The starting design was a 66-residue minibinder, two helices and a short tail, set against an ASCH domain-containing protein from Gammaproteobacteria.

Target sequence: MFQGGILKAISVVSPWGDMIASGEKTLEIRSWKPDVIPMMDVALVQNKAPLHQDGQEDPNGYVVAIIDIVGCKPWIIEDSRQGGCDESEFISGYLAWEISNVRKLSKQVNVTAKRKFYTLTNSEAKAIAKWSET

Starting binder sequence: NEEEEIRREIVEIIEILQKRYEKFKKILKFLKENGGSDAAIAEAKEILKILRAAMRKLDFMLEDDQ

Predicted structure:
Amino acid sequence: MFQGGILKAISVVSPWGDMIASGEKTLEIRSWKPDVIPMMDVALVQNKAPLHQDGQEDPNGYVVAIIDIVGCKPWIIEDSRQGGCDESEFISGYLAWEISNVRKLSKQVNVTAKRKFYTLTNSEAKAIAKWSET
Amino acid sequence: NEEEEIRREIVEIIEILQKRYEKFKKILKFLKENGGSDAAIAEAKEILKILRAAMRKLDFMLEDDQ
Repeated sequence: MFQGGILKAISVVSPWGDMIASGEKTLEIRSWKPDVIPMMDVALVQNKAPLHQDGQEDPNGYVVAIIDIVGCKPWIIEDSRQGGCDESEFISGYLAWEISNVRKLSKQVNVTAKRKFYTLTNSEAKAIAKWSET
Repeated sequence: NEEEEIRREIVEIIEILQKRYEKFKKILKFLKENGGSDAAIAEAKEILKILRAAMRKLDFMLEDDQ
């Protein structure tokens, strides 16, 4: 599953990470596209304070799931519910990232949340591996 | 500067709404587990939806998604 302690992560602000982990939300809405598609075995990190400036980090992030990002398409109003919102909340001009294969951890793993895609530390990756298997 | 101060205020408001959202999640759980009326459960769900919508609109106002 994991590749020698290299684990990519993406951070999402509470509560939308929990909604992805539960399956209530299957599209992640971003103004930018993933580096590569598909991207497998991505740690989904949830944090509270939005990271809106380069260099901002949140040491109180935690992994809510391991996910695969398998597509990226224009976000359209017909897909609002899959994006975790009502049609009245829809804003055009964003991209919908297709999330699949959501795998929850048996224990919470704290990580430092960062912007964009980033690589977790070896200790963070080891903790995730420990609590993601039977 | 003033733009950065406004962004910090938006983040602070989001954090306040996140705390309320977590409280209403606990209220909803309590109602479900303790025989709350269908009406009370529906109102708690609606409040959670309103809180999420407000947080999303504020997050969009930051215009620099993470």

All structures and binding effects described here were computed, and none was measured.

The first helix laid V11, I14 and E15 against the target loop at A49 and P50, while Q18 hydrogen-bonded to the backbone of target S14 and K48. The second helix covered target P15 and W16, with R56 forming a salt bridge to target E89 and F60 resting on target I91 and Y94. In the tail, D64, D65 and Q66 made hydrogen bonds with target residues including S31, W32, N47, R115 and K116. Each variant was made from, and compared with, the best design so far, called the working design.

## Variant 1: K49F, R56F

The replacements K49F and R56F were together predicted to be harmful. F56 kept contact with target W16 and reached target W75, but the salt bridges to target D86 and E89 disappeared. The added aromatic contact apparently did not repay what the two basic side chains had supplied.

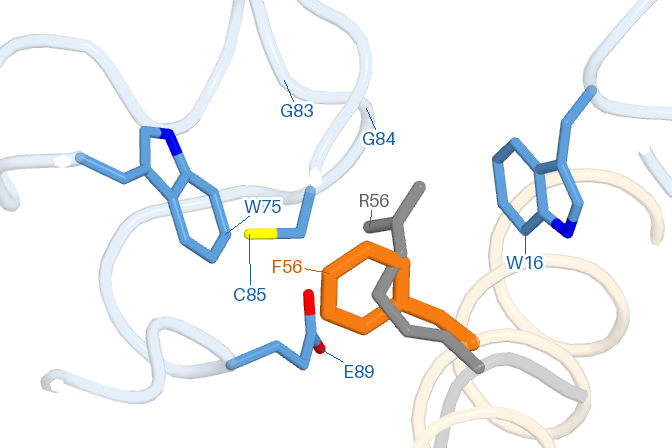
R56F near target W16, W75 and E89, with the old side chain in gray, the new one in orange and target residues in blue. These views use one predicted model apiece and draw its polar contacts as dashes; the discussion ignores those that don't recur across predictions.

## Variant 2: E4D, I14F, K49G

Combining E4D, I14F and K49G was computed to be neutral, and the variant was not kept. D4 hydrogen-bonded to target Q53, and the larger F14 extended from target P50 to V13 and W16. These gains may have offset the loss of the salt bridges to target D86 and E89.

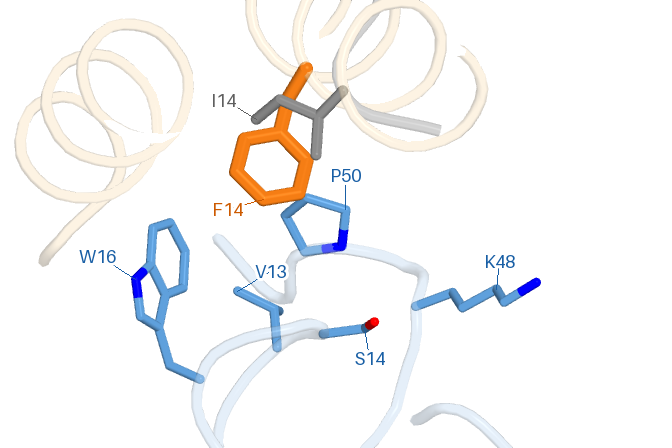
I14F beside target V13, W16 and P50.

## Variant 3: Q18N, D64S

Q18N with D64S was predicted to be harmless, leaving the working design unchanged. The shorter amide of N18 lost target K48 but still hydrogen-bonded to target S14. S64 gave up the salt bridge to target R115, kept its own backbone hydrogen bond to that residue, and met target H52.

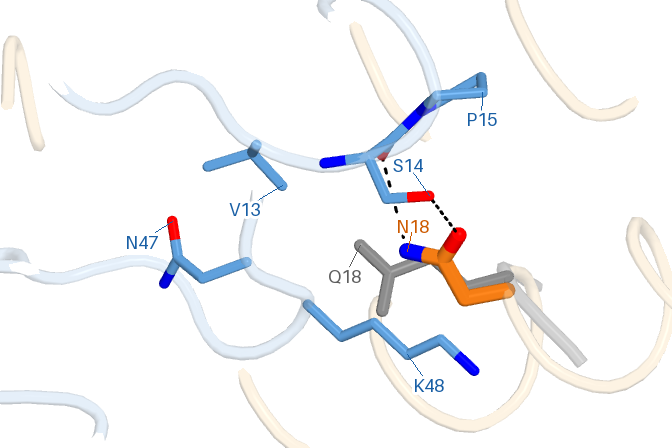
Q18N beside target S14, P15 and K48.

## Variant 4: Q18E, Y21V, R52I

Q18E, Y21V and R52I were expected to hurt binding severely. The binder could no longer be placed reliably, so its new contacts were unknown. Glutamate cannot donate hydrogen bonds as the Q18 amide could, and the smaller residues at 21 and 52 may have uncovered target P15.

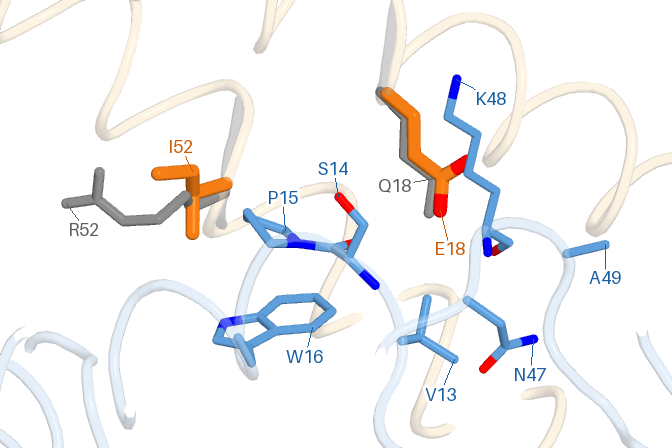
Q18E and R52I near target S14, P15, W16 and K48, with the variant laid onto the earlier design's pose.

## Variant 5: E15L, D64S

The pairing of E15L and D64S was computed to be favorable and became the working design. E15 had touched target A49, whereas L15 also lay against target K48, whose long hydrocarbon stem suits a nonpolar neighbor. S64 again traded its salt bridge for contact with target H52, and the D65 backbone gained a hydrogen bond to target K116. Since D64S had been part of a neutral variant, leucine seemed the likelier contributor, though it was not tested alone.

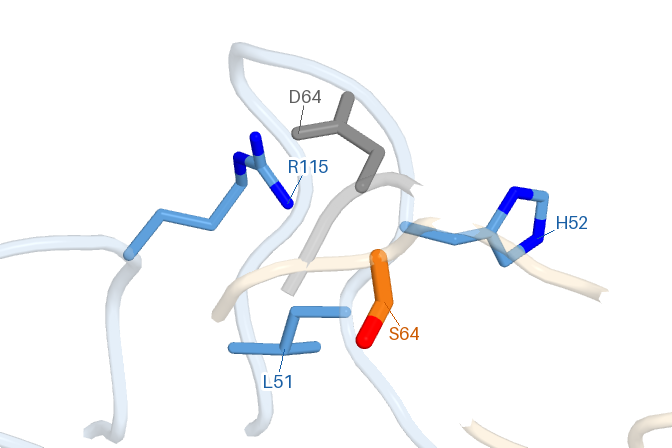
D64S beside target L51, H52 and R115.

## Variant 6: E4R, K49F, Q66L

With E4R, K49F and Q66L, the design was inferior by the score. Q66 had hydrogen-bonded to target S11, R30, N47, L51 and K116, but nonpolar L66 made only a backbone hydrogen bond to target R115. F49 also forfeited the salt bridge to target D86, while position 4 stayed peripheral.

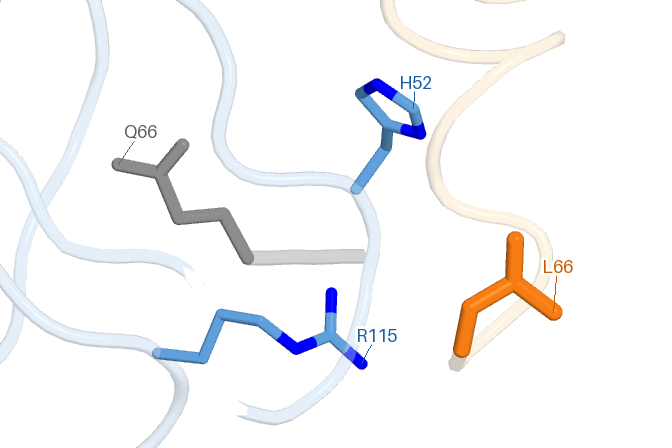
Q66L near target H52 and R115, with the old binder laid onto the new pose.

## Variant 7: A53Y, L62V

A53Y and L62V were jointly computed to be unfavorable. Y53 found no partner beyond target E89, which alanine already touched. The shorter V62 only grazed target P50 and H52, suggesting that leucine's reach mattered there.

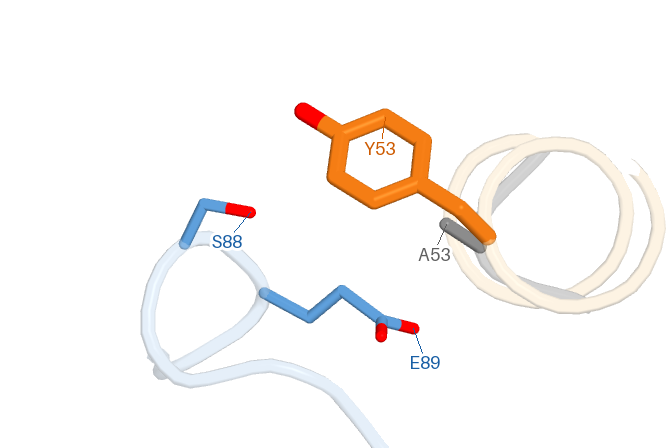
A53Y beside target S88 and E89.

## Variant 8: F60S, S64Q, D65N

F60S, S64Q and D65N were predicted to be very harmful. Serine largely vacated the hydrophobic surface of target I91 and Y94. Neither Q64 nor N65 held a lasting contact, so their predecessors' hydrogen bonds to target S31, W32, R115 and K116 vanished, and Q66 lost part of its network. Both the lost packing and the disrupted tail probably contributed.

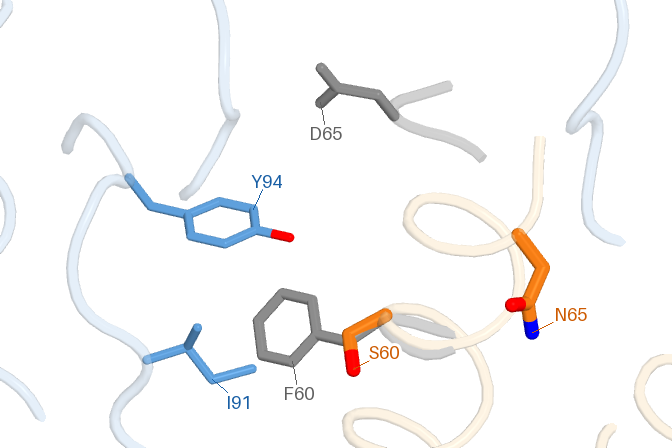
D65N and F60S, with target I91 and Y94 drawn and the old binder laid onto the new pose.

## Variant 9: E4R, R52Y, R56K

The variant carrying E4R, R52Y and R56K was far inferior by the score. K56 stayed against target W16 and C85 but lacked arginine's bonds to target E89 and the G83 backbone. Yet Y52 gained hydrogen bonds to target W16 and G84, and R4 gave up only a marginal contact. The contacts did not explain so large a decline.

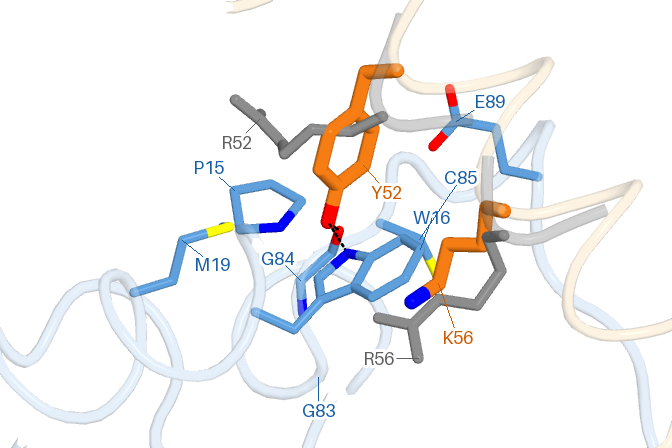
R56K and R52Y among target P15, W16, M19, G84 and E89.

## Variant 10: L15Y, A53R, K57Y

Together, L15Y, A53R and K57Y were expected to hurt. Y15 met target K48 and A49 as leucine had, R53 hydrogen-bonded to target S88, and Y57 reached target I91. Elsewhere, R52 left target P15 and D65 lost its bond to target K116, so the bulkier residues may have disturbed the fit.

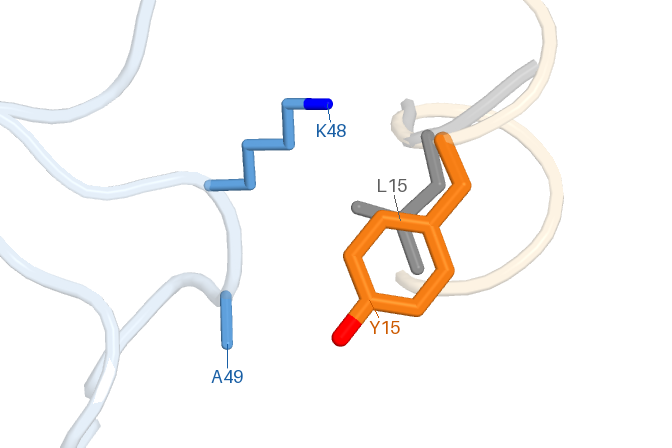
L15Y beside target K48 and A49.

## Variant 11: L15E, A44V, A53R

The set L15E, A44V and A53R was computed to be unfavorable. Restored glutamate lost target K48 and only brushed target A49, while position 44 remained off the interface. A new salt bridge from R53 to target D86 was apparently insufficient compensation.

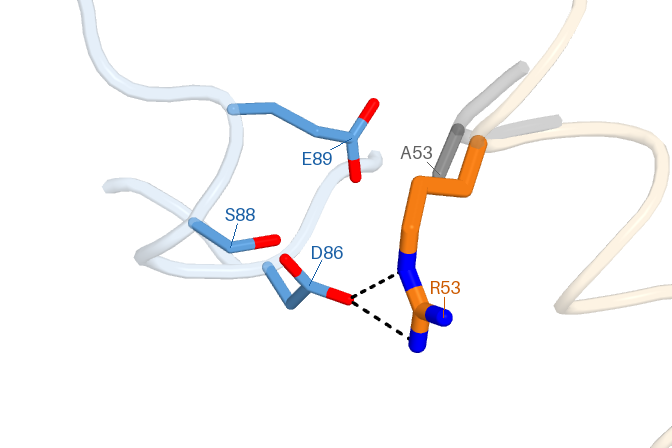
A53R near target D86, S88 and E89.

## Variant 12: L15E, K32E, K45E

L15E, K32E and K45E were predicted to be harmful. Only position 15 faced the target, and it again lost its snug contact with target K48 and A49. This strengthened the case for leucine, although the binder's added negative charge could also have mattered.

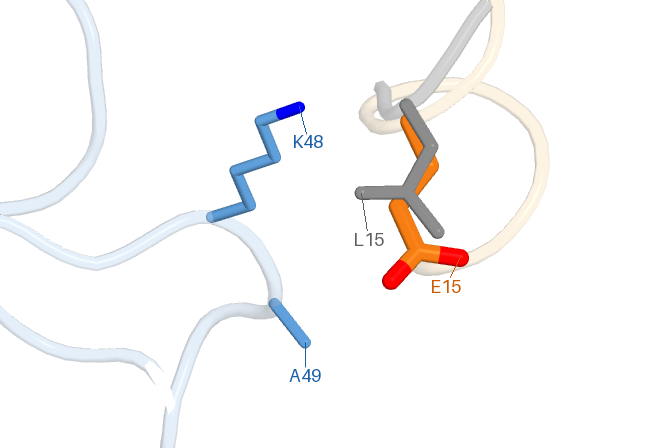
L15E beside target K48 and A49.

## Variant 13: V11S, D65Y

V11S with D65Y was computed to be strongly unfavorable. Compact D65 had hydrogen-bonded to target S31, W32 and K116, whereas tyrosine found no stable partner, plausibly because it did not fit that polar site. S11 gained a hydrogen bond to target H52, but both it and L15 lost target A49.

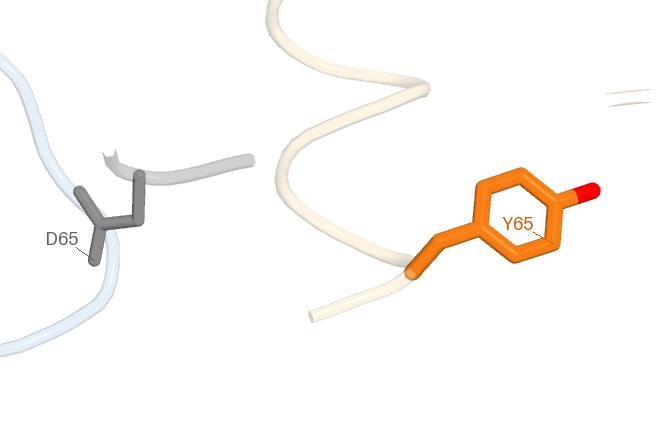
D65Y, with the old binder laid onto the new pose and no target residue close enough to draw.

## Variant 14: Q18M, Y21R, K25D

Q18M, Y21R and K25D were expected to hurt greatly, and no dependable placement of the binder emerged. Methionine could not reproduce the Q18 hydrogen bonds, and arginine removed the aromatic ring that had lain on target P15. Variant 4 had also altered positions 18 and 21, which implicated that pair without separating their roles.

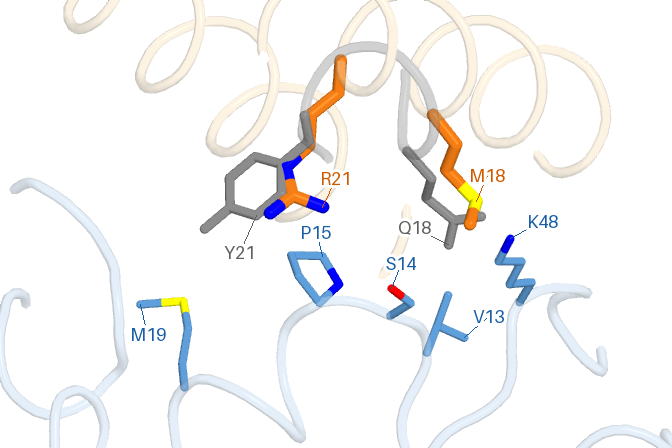
Q18M and Y21R near target S14, P15, M19 and K48.

## Variant 15: E4S, R56I, D59T

E4S, R56I and D59T gave a design inferior by the score. I56 retained target W16 and C85 but lost arginine's polar bonds to target G83 and E89 without finding new partners. Positions 4 and 59 made marginal contact at most, leaving position 56 the likeliest cause.

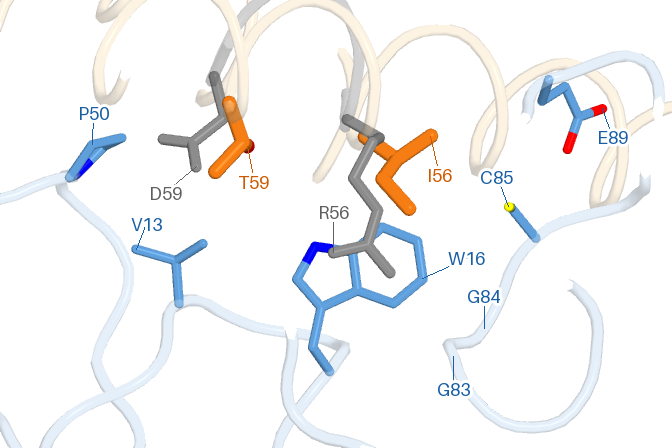
R56I and D59T among target V13, W16, P50, C85 and E89.

## Variant 16: A53G, D65E

A53G and D65E were predicted to be harmless but were not carried forward. E65 kept the hydrogen bonds to target S31 and added one to target Y94, suggesting that either carboxylate could serve. G53 drew away from target E89, and the R56 salt bridge to that residue lapsed, so the bridge appeared dispensable.

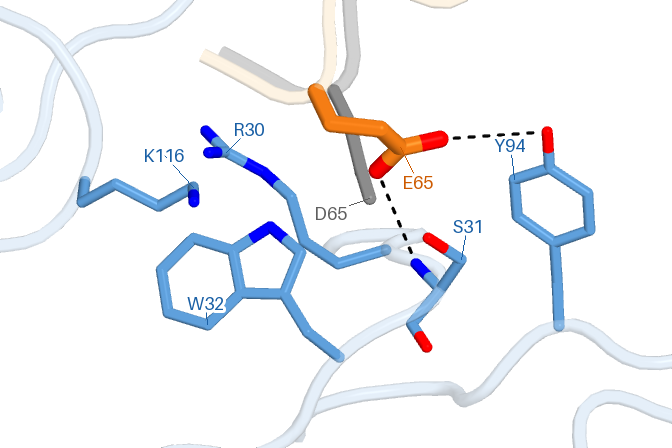
D65E beside target S31, W32 and Y94.

## Variant 17: R56W, F60V, E63G

R56W, F60V and E63G were expected to help, and all were adopted. W56 spanned target W16, I29, W75, E89, I91 and Y94, and exchanged the salt bridge for a hydrogen bond to the target E89 backbone. The indole offered both a broad nonpolar face and a hydrogen-bond donor, a combination that phenylalanine, lysine and isoleucine lacked. V60 kept target I91 but released target Y94, perhaps making room for tryptophan, while position 63 stayed out of contact. The individual contributions were not separated.

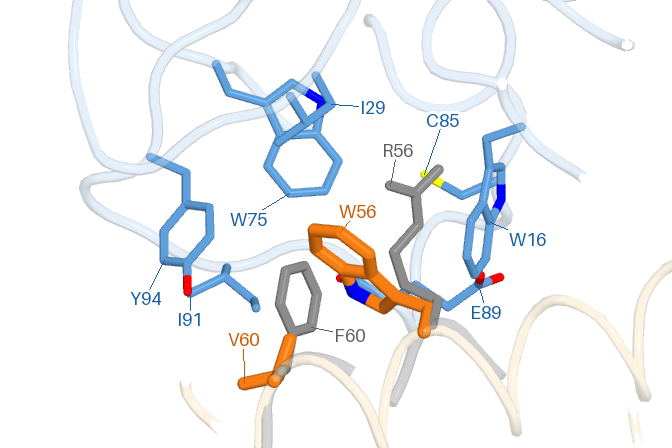
R56W and F60V among target W16, I29, W75, E89, I91 and Y94.

## The final design

Variant 17 was the best overall. It carried E15L, R56W, F60V, E63G and D64S, had a confidently predicted interface, and was far superior to the starting design by the score.

Final binder sequence: NEEEEIRREIVEIILILQKRYEKFKKILKFLKENGGSDAAIAEAKEILKILRAAMWKLDVMLGSDQ

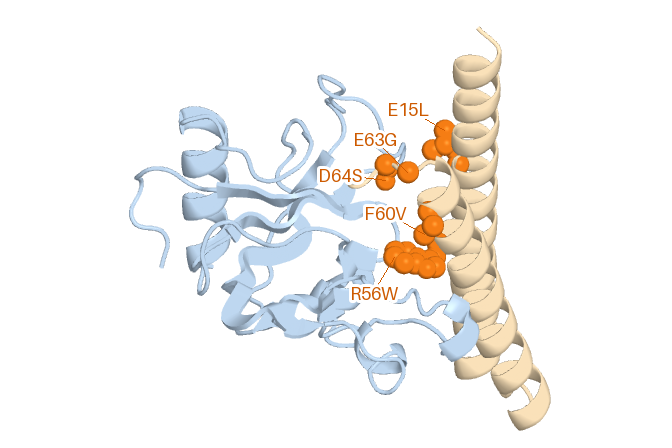
The final complex, with the target in pale blue, the binder in pale orange and side chains that differ from the start as orange spheres.

Because replacements always came in groups, the preferences at single positions remained inferences. On the first helix, the predictions favored leucine at 15 against target K48 and A49, an amide at 18 for the target S14 backbone, and retention of Y21 over target P15. On the second, they favored tryptophan at 56 among the target's aromatic residues, accompanied by valine at 60, and leucine at 62 against target P50 and H52. In the tail, they favored a small residue at 64, a carboxylate at 65 for target S31, and glutamine at 66 for target N47 and its surroundings. They argued against changing 18 and 21 together, stripping the tail of its hydrogen bonds, adding bulk at 53, or replacing arginine at 56 with a side chain too small to span the aromatic patch.